Student: The target is a GerMN domain-containing protein from Paenibacillus: MRERNTNKWMKLALATACAAVIATGCAQGGKTPEPGNAAPVPSQQPNNPEENNETNIAPKPNEDKEVVKKTVTLYFADKDLMEIFAVDREVEAEEEQNLPLAALESWISGPKNDKLGNLVPPGVLVEYVKDENGVAQVSFSKELKNANLGSGGEMFLLDQITLTMKQFGYDSTQILIEGEKDESLLGHVTTSEPLPAGDPSQYKKLEE

The starting minibinder is: MKTTKELFEEMLELSRKGEMRKYANYFQEEMAERISKMTDEEREVNRALRLGDLDKVEELLKKLK

Computed backbone of the complex, before any changes:
Amino acid sequence: MRERNTNKWMKLALATACAAVIATGCAQGGKTPEPGNAAPVPSQQPNNPEENNETNIAPKPNEDKEVVKKTVTLYFADKDLMEIFAVDREVEAEEEQNLPLAALESWISGPKNDKLGNLVPPGVLVEYVKDENGVAQVSFSKELKNANLGSGGEMFLLDQITLTMKQFGYDSTQILIEGEKDESLLGHVTTSEPLPAGDPSQYKKLEE
Amino acid sequence: MKTTKELFEEMLELSRKGEMRKYANYFQEEMAERISKMTDEEREVNRALRLGDLDKVEELLKKLK
């Protein structure tokens, strides 16, 4: 049984990537992605109704923010787990700071090139990306632990994450499940400490 | 401090209005603070929100304590 729905879901996730970046599925965009950066949202008319700055604890909303569209690099292994390849893919985010989350969500949806495989099990969410003193803190839902991988496969999975984060300036990444560290994600590679990213220039690009 | 349920209700309302993007960073930070403490039921609501299934969100919220 293949989760072809994952590829279909990826298109939906891409359409809701802003929602995923907005935390948890909030901006439900039903429509396929509009060209975000290429067509900057008309700076929302400053006639926003009485900003609800009277909300007790909510900070002032971000007004008239345009969607950021950017080509990011994602990493996938071939189906025989012999080599990791880079692919370029456009993602959308509410703001520049949300691009790492959007990239990881696009990565979860899997590759589009038939040479490449998806190591991520069905149902995984990227819960958040935080910056703590220059180290990325990336939390995934518990479904990531369902990956059925040996030690080489786990290494490839982790490398795909850390390489993705490096393009945003993170030389190392802490993997979390449901906001907490594990000694090891899948039992083969220690993940209790931040993982260093390898050298992105070592990876060949494939077209999608 | 708002409860996780109250945040979900606000997110549902804003999503139905098409206004969630205005508050993206606020809700991202609030949810990140709560991720490690969510119950299984709350995680189901969070998942439905992330998938954009707003009818499911509404249904699940009626069951949430």

All structures and binding outcomes here are computed predictions, and none has been measured.

What happens with S to L at position 15 and R to V at position 50?

Tutor: The variant ranks far worse and has no reliable binding arrangement. S15, in helix 1, has no lasting target contact. R50, in helix 3, forms a salt bridge with target E105, rests against L125 and hydrogen-bonds to the V126 backbone. Valine cannot supply those polar bonds, though the paired replacements leave the cause uncertain.

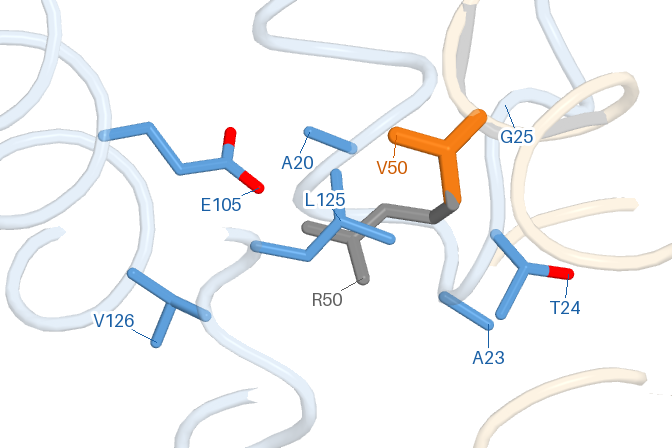
R to V at position 50, laid onto the parent's pose near target E105, L125 and V126, with the old side chain gray, the new one orange and target residues blue. These views use one predicted model apiece and draw its polar contacts as dashes; the text follows the consensus of the predictions, so the two can differ.

Student: And Q to K at position 28 with A to V at position 32?

Tutor: This is expected to be a much weaker binder, with no dependable placement. In the parent's helix 2, Q28 hydrogen-bonds to target N98 and A32 lies against target Y128. Added charge or added bulk could disturb that fit.

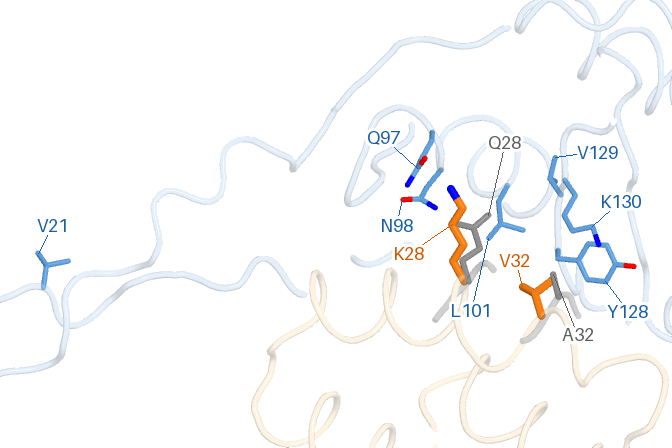
Q to K at position 28 and A to V at position 32, near target N98 and Y128.

Student: What about F to N at position 27?

Tutor: It ranks far worse, and its position on the target becomes uncertain. F27, in helix 2, has no persistent target contact in the parent, so contacts don't explain this. Its hydrophobic ring may support the binder's own fold.

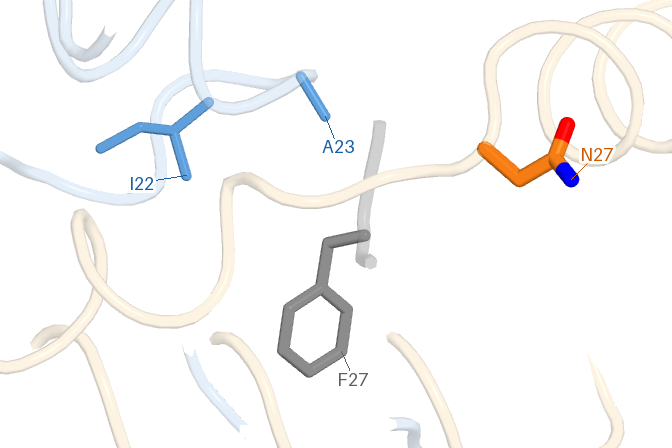
F to N at position 27, laid onto the parent's pose near target I22 and A23.

Student: How about N to D at position 25 and I to Y at position 35?

Tutor: A much weaker binder is expected, without a settled arrangement. In helix 2, N25 hydrogen-bonds to target E95 and N98, while I35 nestles against target E127, Y128 and E178. Aspartate might repel E95, or tyrosine might crowd its neighbours.

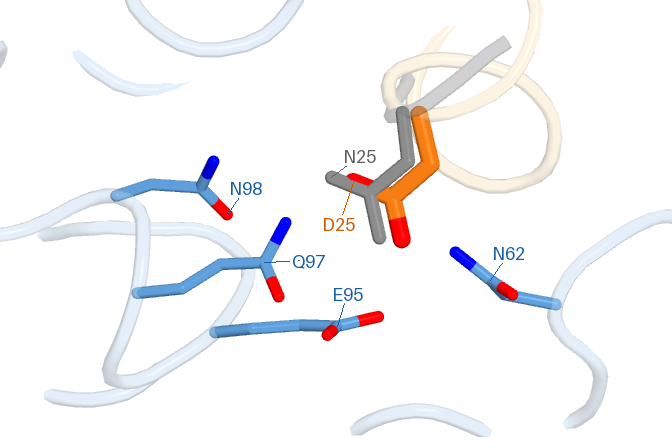
N to D at position 25, laid onto the parent's pose near target E95 and N98.

Student: What does R to T at position 50 do alone?

Tutor: It ranks far worse, with no trustworthy placement, so the starting design remains the parent. This isolates R50's importance. Threonine can hydrogen-bond, but it is neutral and probably too short to reach target E105 and the V126 backbone.

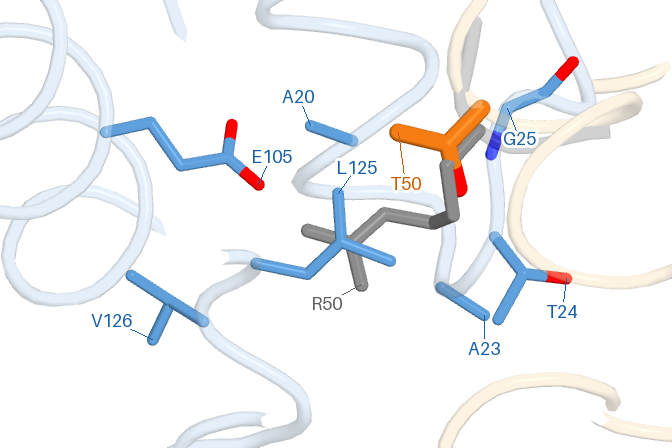
R to T at position 50, laid onto the parent's pose near target E105, L125 and V126.

Student: And R to H at position 43 with R to K at position 47?

Tutor: The pair ranks better and becomes the parent. Both sit in helix 3. H43 still touches target E178 but gives up arginine's salt bridges to E127 and E178. K47 keeps the L125 contact and E143 salt bridge, losing a hydrogen bond to the G123 backbone.

The binder moves, bringing its A24 against target V21 and its R50 against target A19, but also its D40 near the like-charged target E178. Smaller side chains may allow a better overall seating, though neither replacement can be credited alone.

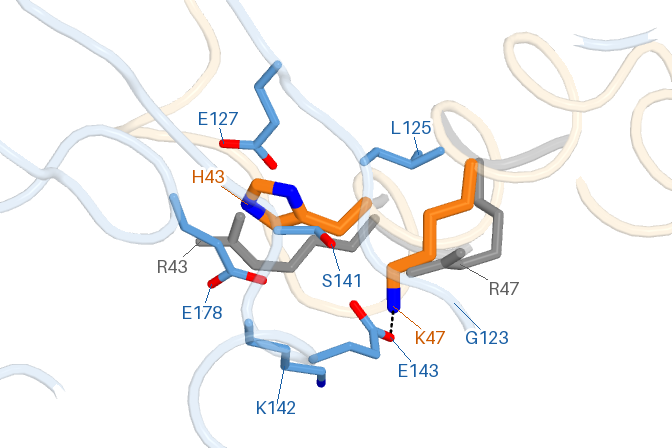
R to H at position 43 and R to K at position 47, near target L125, E127, E143 and E178.

Student: What about K to I at position 2 and R to F at position 21?

Tutor: That ranks worse. K2, in the opening loop, grazes target T55, N56 and I57, whereas isoleucine holds no contact. R21, in helix 2, has a salt bridge with target E94 and a backbone hydrogen bond to N62; phenylalanine only brushes K65 and E94. Binder N25 gains a bond to target N98, but the new contacts with V21 and A19 disappear. Losing positive charge near E94 may contribute.

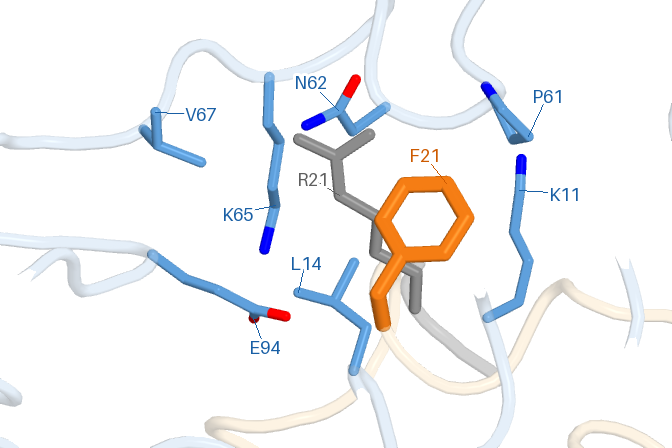
R to F at position 21, near target N62, K65 and E94.

Student: How does E to K at position 10 with L to Y at position 51 fare?

Tutor: It is expected to be a stronger binder, and both replacements carry forward. As the binder readjusts, position 10 in helix 1 loses its contact with target I57. In helix 3, L51 touches target W9, whereas Y51 lies against L125 and hydrogen-bonds to the G123 backbone. Tyrosine's ring and hydroxyl plausibly suit that loop, but its effect isn't separated from K10's.

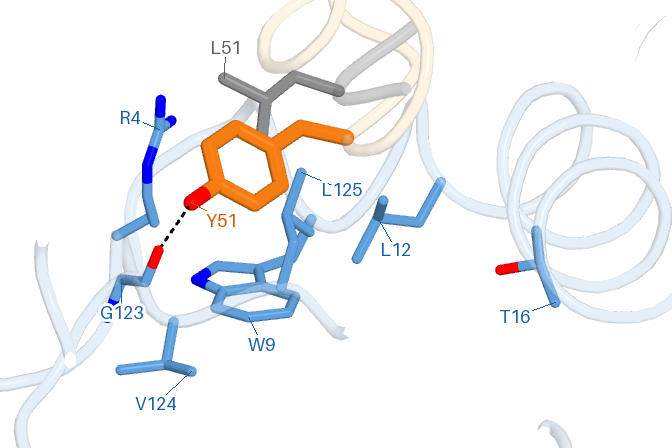
L to Y at position 51, near target W9, G123 and L125.

Student: And L to W at position 49 with R to K at position 50?

Tutor: The variant ranks far worse and cannot be placed reliably. L49, in helix 3, has no regular target contact. R50 touches target I22 and L125 and bonds to E105 and V126. Lysine keeps the charge but lacks arginine's broad hydrogen-bonding tip, although the bulky tryptophan could also be responsible.

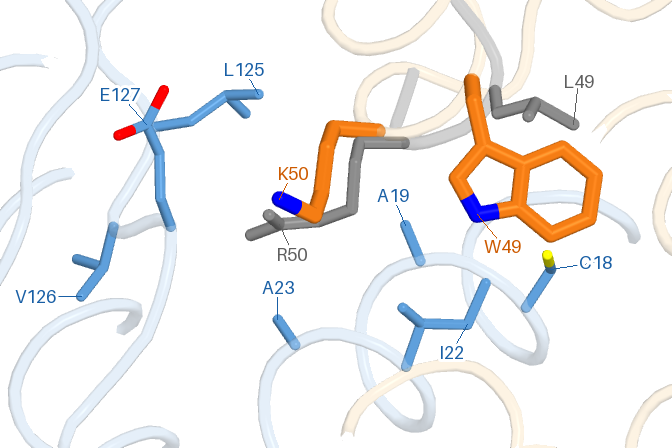
L to W at position 49 and R to K at position 50, laid onto the parent's pose near target I22, L125 and V126.

Student: What about S to K at position 36 and G to A at position 52?

Tutor: Expect a much weaker binder. S36, in helix 2, meets target G179 and E180, while lysine retains only E180. Loop position 52 holds no target contact either way, yet neighbouring Y51 loses its bond to target G123 as the binder slides. Position 36 may need to be small, or the loop may need glycine's flexibility.

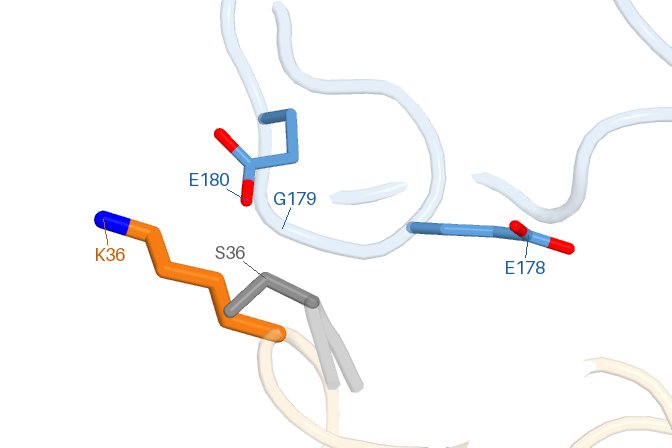
S to K at position 36, near target E178, G179 and E180.

Student: And R to K at position 21?

Tutor: It ranks better and becomes the parent. Arginine's salt bridge with target E94 gives way to a glancing touch, while the binder resettles and its Y26 gains a hydrogen bond to the target I57 backbone. That bond may outweigh the lost bridge. Unlike phenylalanine, lysine also preserves positive charge near E94.

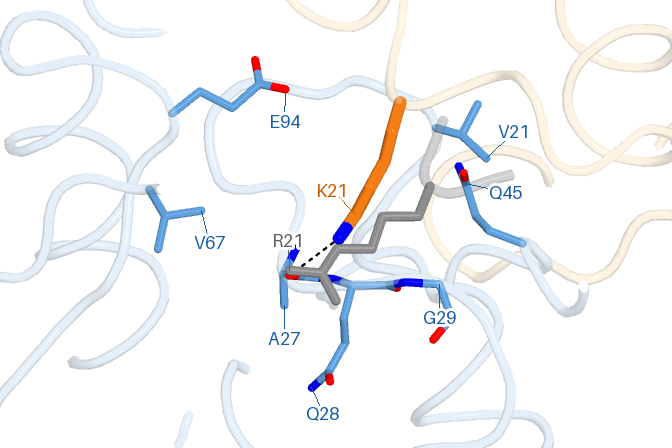
R to K at position 21, near target V67 and E94.

Student: What comes of H to F at position 43 and R to M at position 50?

Tutor: They rank far worse. The binder sits differently, with F43 against target M82 instead of E178. M50 meets target L81, G152 and F156, with backbone bonds to G150 and G153. Methionine has length but no charge to pair with E105, and these new contacts apparently don't compensate.

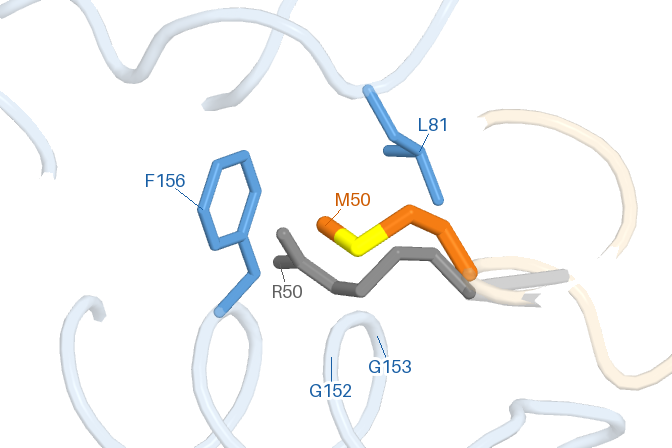
R to M at position 50, with the old binder laid onto the new pose near target L81, G152, G153 and F156.

Student: How about N to Q at position 25 and G to R at position 52?

Tutor: This is expected to be a far weaker binder. It adopts another arrangement, where Q25 lacks asparagine's hydrogen bond to target E95 and R52, unlike glycine, skims target T24 and G25. The longer amide may fit poorly, or replacing glycine may strain the loop.

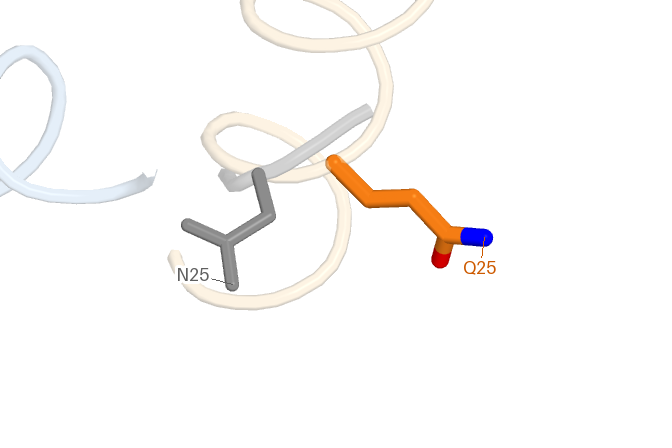
N to Q at position 25, with the old binder laid onto the new pose and no target residue close enough to draw.

Student: And Y to V at position 26 with S to L at position 36?

Tutor: The result ranks far worse, with no credible placement. Y26, in helix 2, lies along target I57, A58 and P59 and bonds to the I57 backbone. Valine lacks both ring and hydroxyl. Leucine might also crowd target G179, which S36 touches.

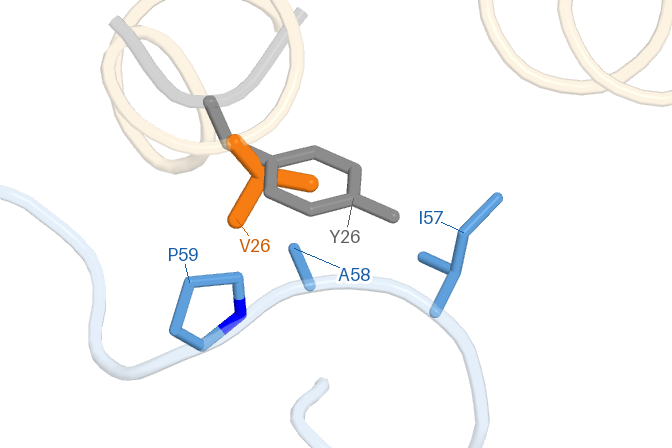
Y to V at position 26, laid onto the parent's pose near target I57, A58 and P59.

Student: What about E to S at position 19 and L to F at position 49?

Tutor: A much weaker binder is predicted. Position 19, in helix 2, has no lasting target contact before or after, and F49 gains only faint contact with target W9 and M10. The binder is displaced, and its Y26 loses both the bond and the packing with target I57, so the damage may be indirect.

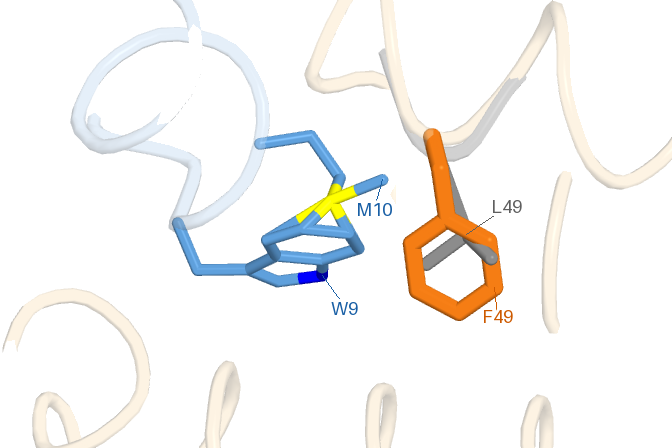
L to F at position 49, with the old binder laid onto the new pose near target W9 and M10.

Student: And E to R at position 44?

Tutor: It ranks far worse. E44, in helix 3, only grazes target K142, and arginine loses that touch. Charge repulsion may be what moves the binder. Its N25 and K47 gain bonds to target N98 and G123, but its K22, Y26 and Q28 lose theirs to the backbone of target N62, I57 and E127, respectively.

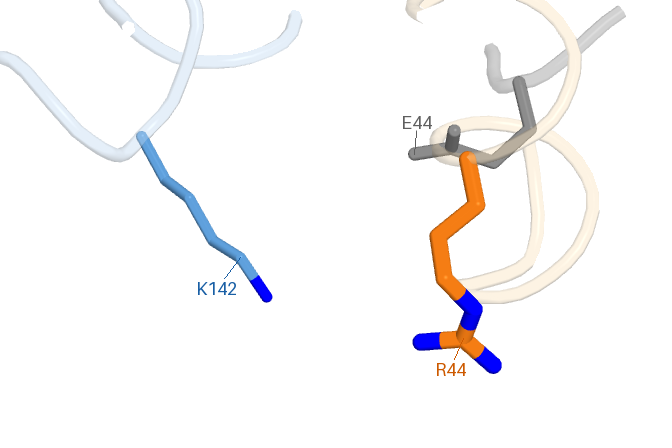
E to R at position 44, near target K142.

Student: What does R to V at position 50 do alone in this parent?

Tutor: It ranks far worse, leaving no dependable arrangement. Valine might touch target L125, but cannot reproduce arginine's bonds to E105 and V126. Hydrophobic contact alone seems insufficient here.

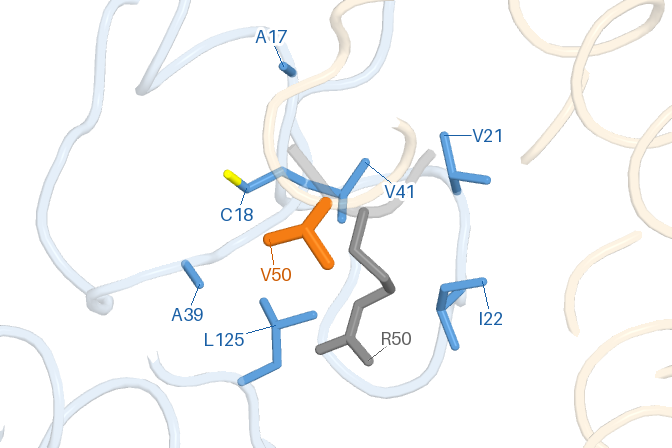
R to V at position 50, laid onto the parent's pose near target V21, I22 and L125.

Student: And K to L at position 17 with L to Y at position 49?

Tutor: That is expected to be a much weaker binder. Position 17, in helix 1, stays without a regular target contact, while Y49 meets target L14 in a different binding arrangement. Each aromatic at position 49 accompanies a large drop, suggesting a poor fit, though always alongside another replacement.

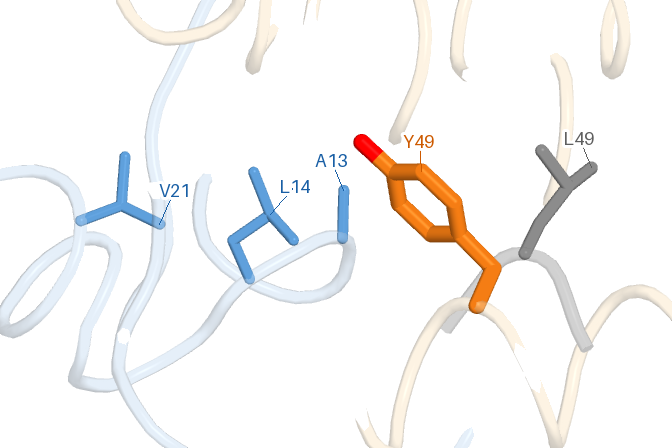
L to Y at position 49, near target A13, L14 and V21.

Student: Which design is best overall?

Tutor: The current parent, which carries K10, K21, H43, K47 and Y51, ranks far better than the start and has a confidently predicted interface: MKTTKELFEKMLELSRKGEMKKYANYFQEEMAERISKMTDEEHEVNKALRYGDLDKVEELLKKLK

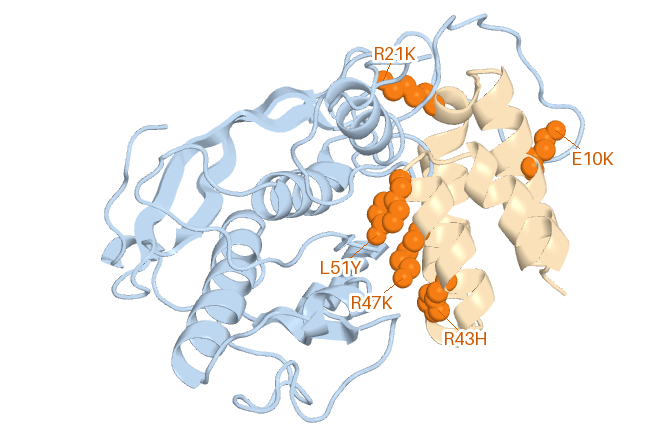
The whole final complex, with the target pale blue, the binder pale orange and side chains that differ from the start as orange spheres.

Student: So what does this target want from a binder?

Tutor: The predictions most clearly favor arginine at binder position 50, whose long, charged side chain links target E105, L125 and V126. Nearby, they favor K47 pairing with target E143, Y51 bonding to G123, and H43 against E178, though these arrive in paired replacements.

Along helix 2, they favor lysine at position 21, a short amide at 25 for target E95, tyrosine at 26 for I57 through P59, and glutamine at 28 for the E127 backbone. Small A32 and hydrophobic I35 fit against target Y128, and small S36 against G179. Of these, only position 21 is tested alone.

The predictions argue against replacing R50, putting asparagine in place of F27, or making E44 positive near target K142. Less certainly, they disfavor aromatics at position 49 and losing G52. Extra salt bridges are not automatically an advantage, and several favored replacements trade them away as the binder reseats.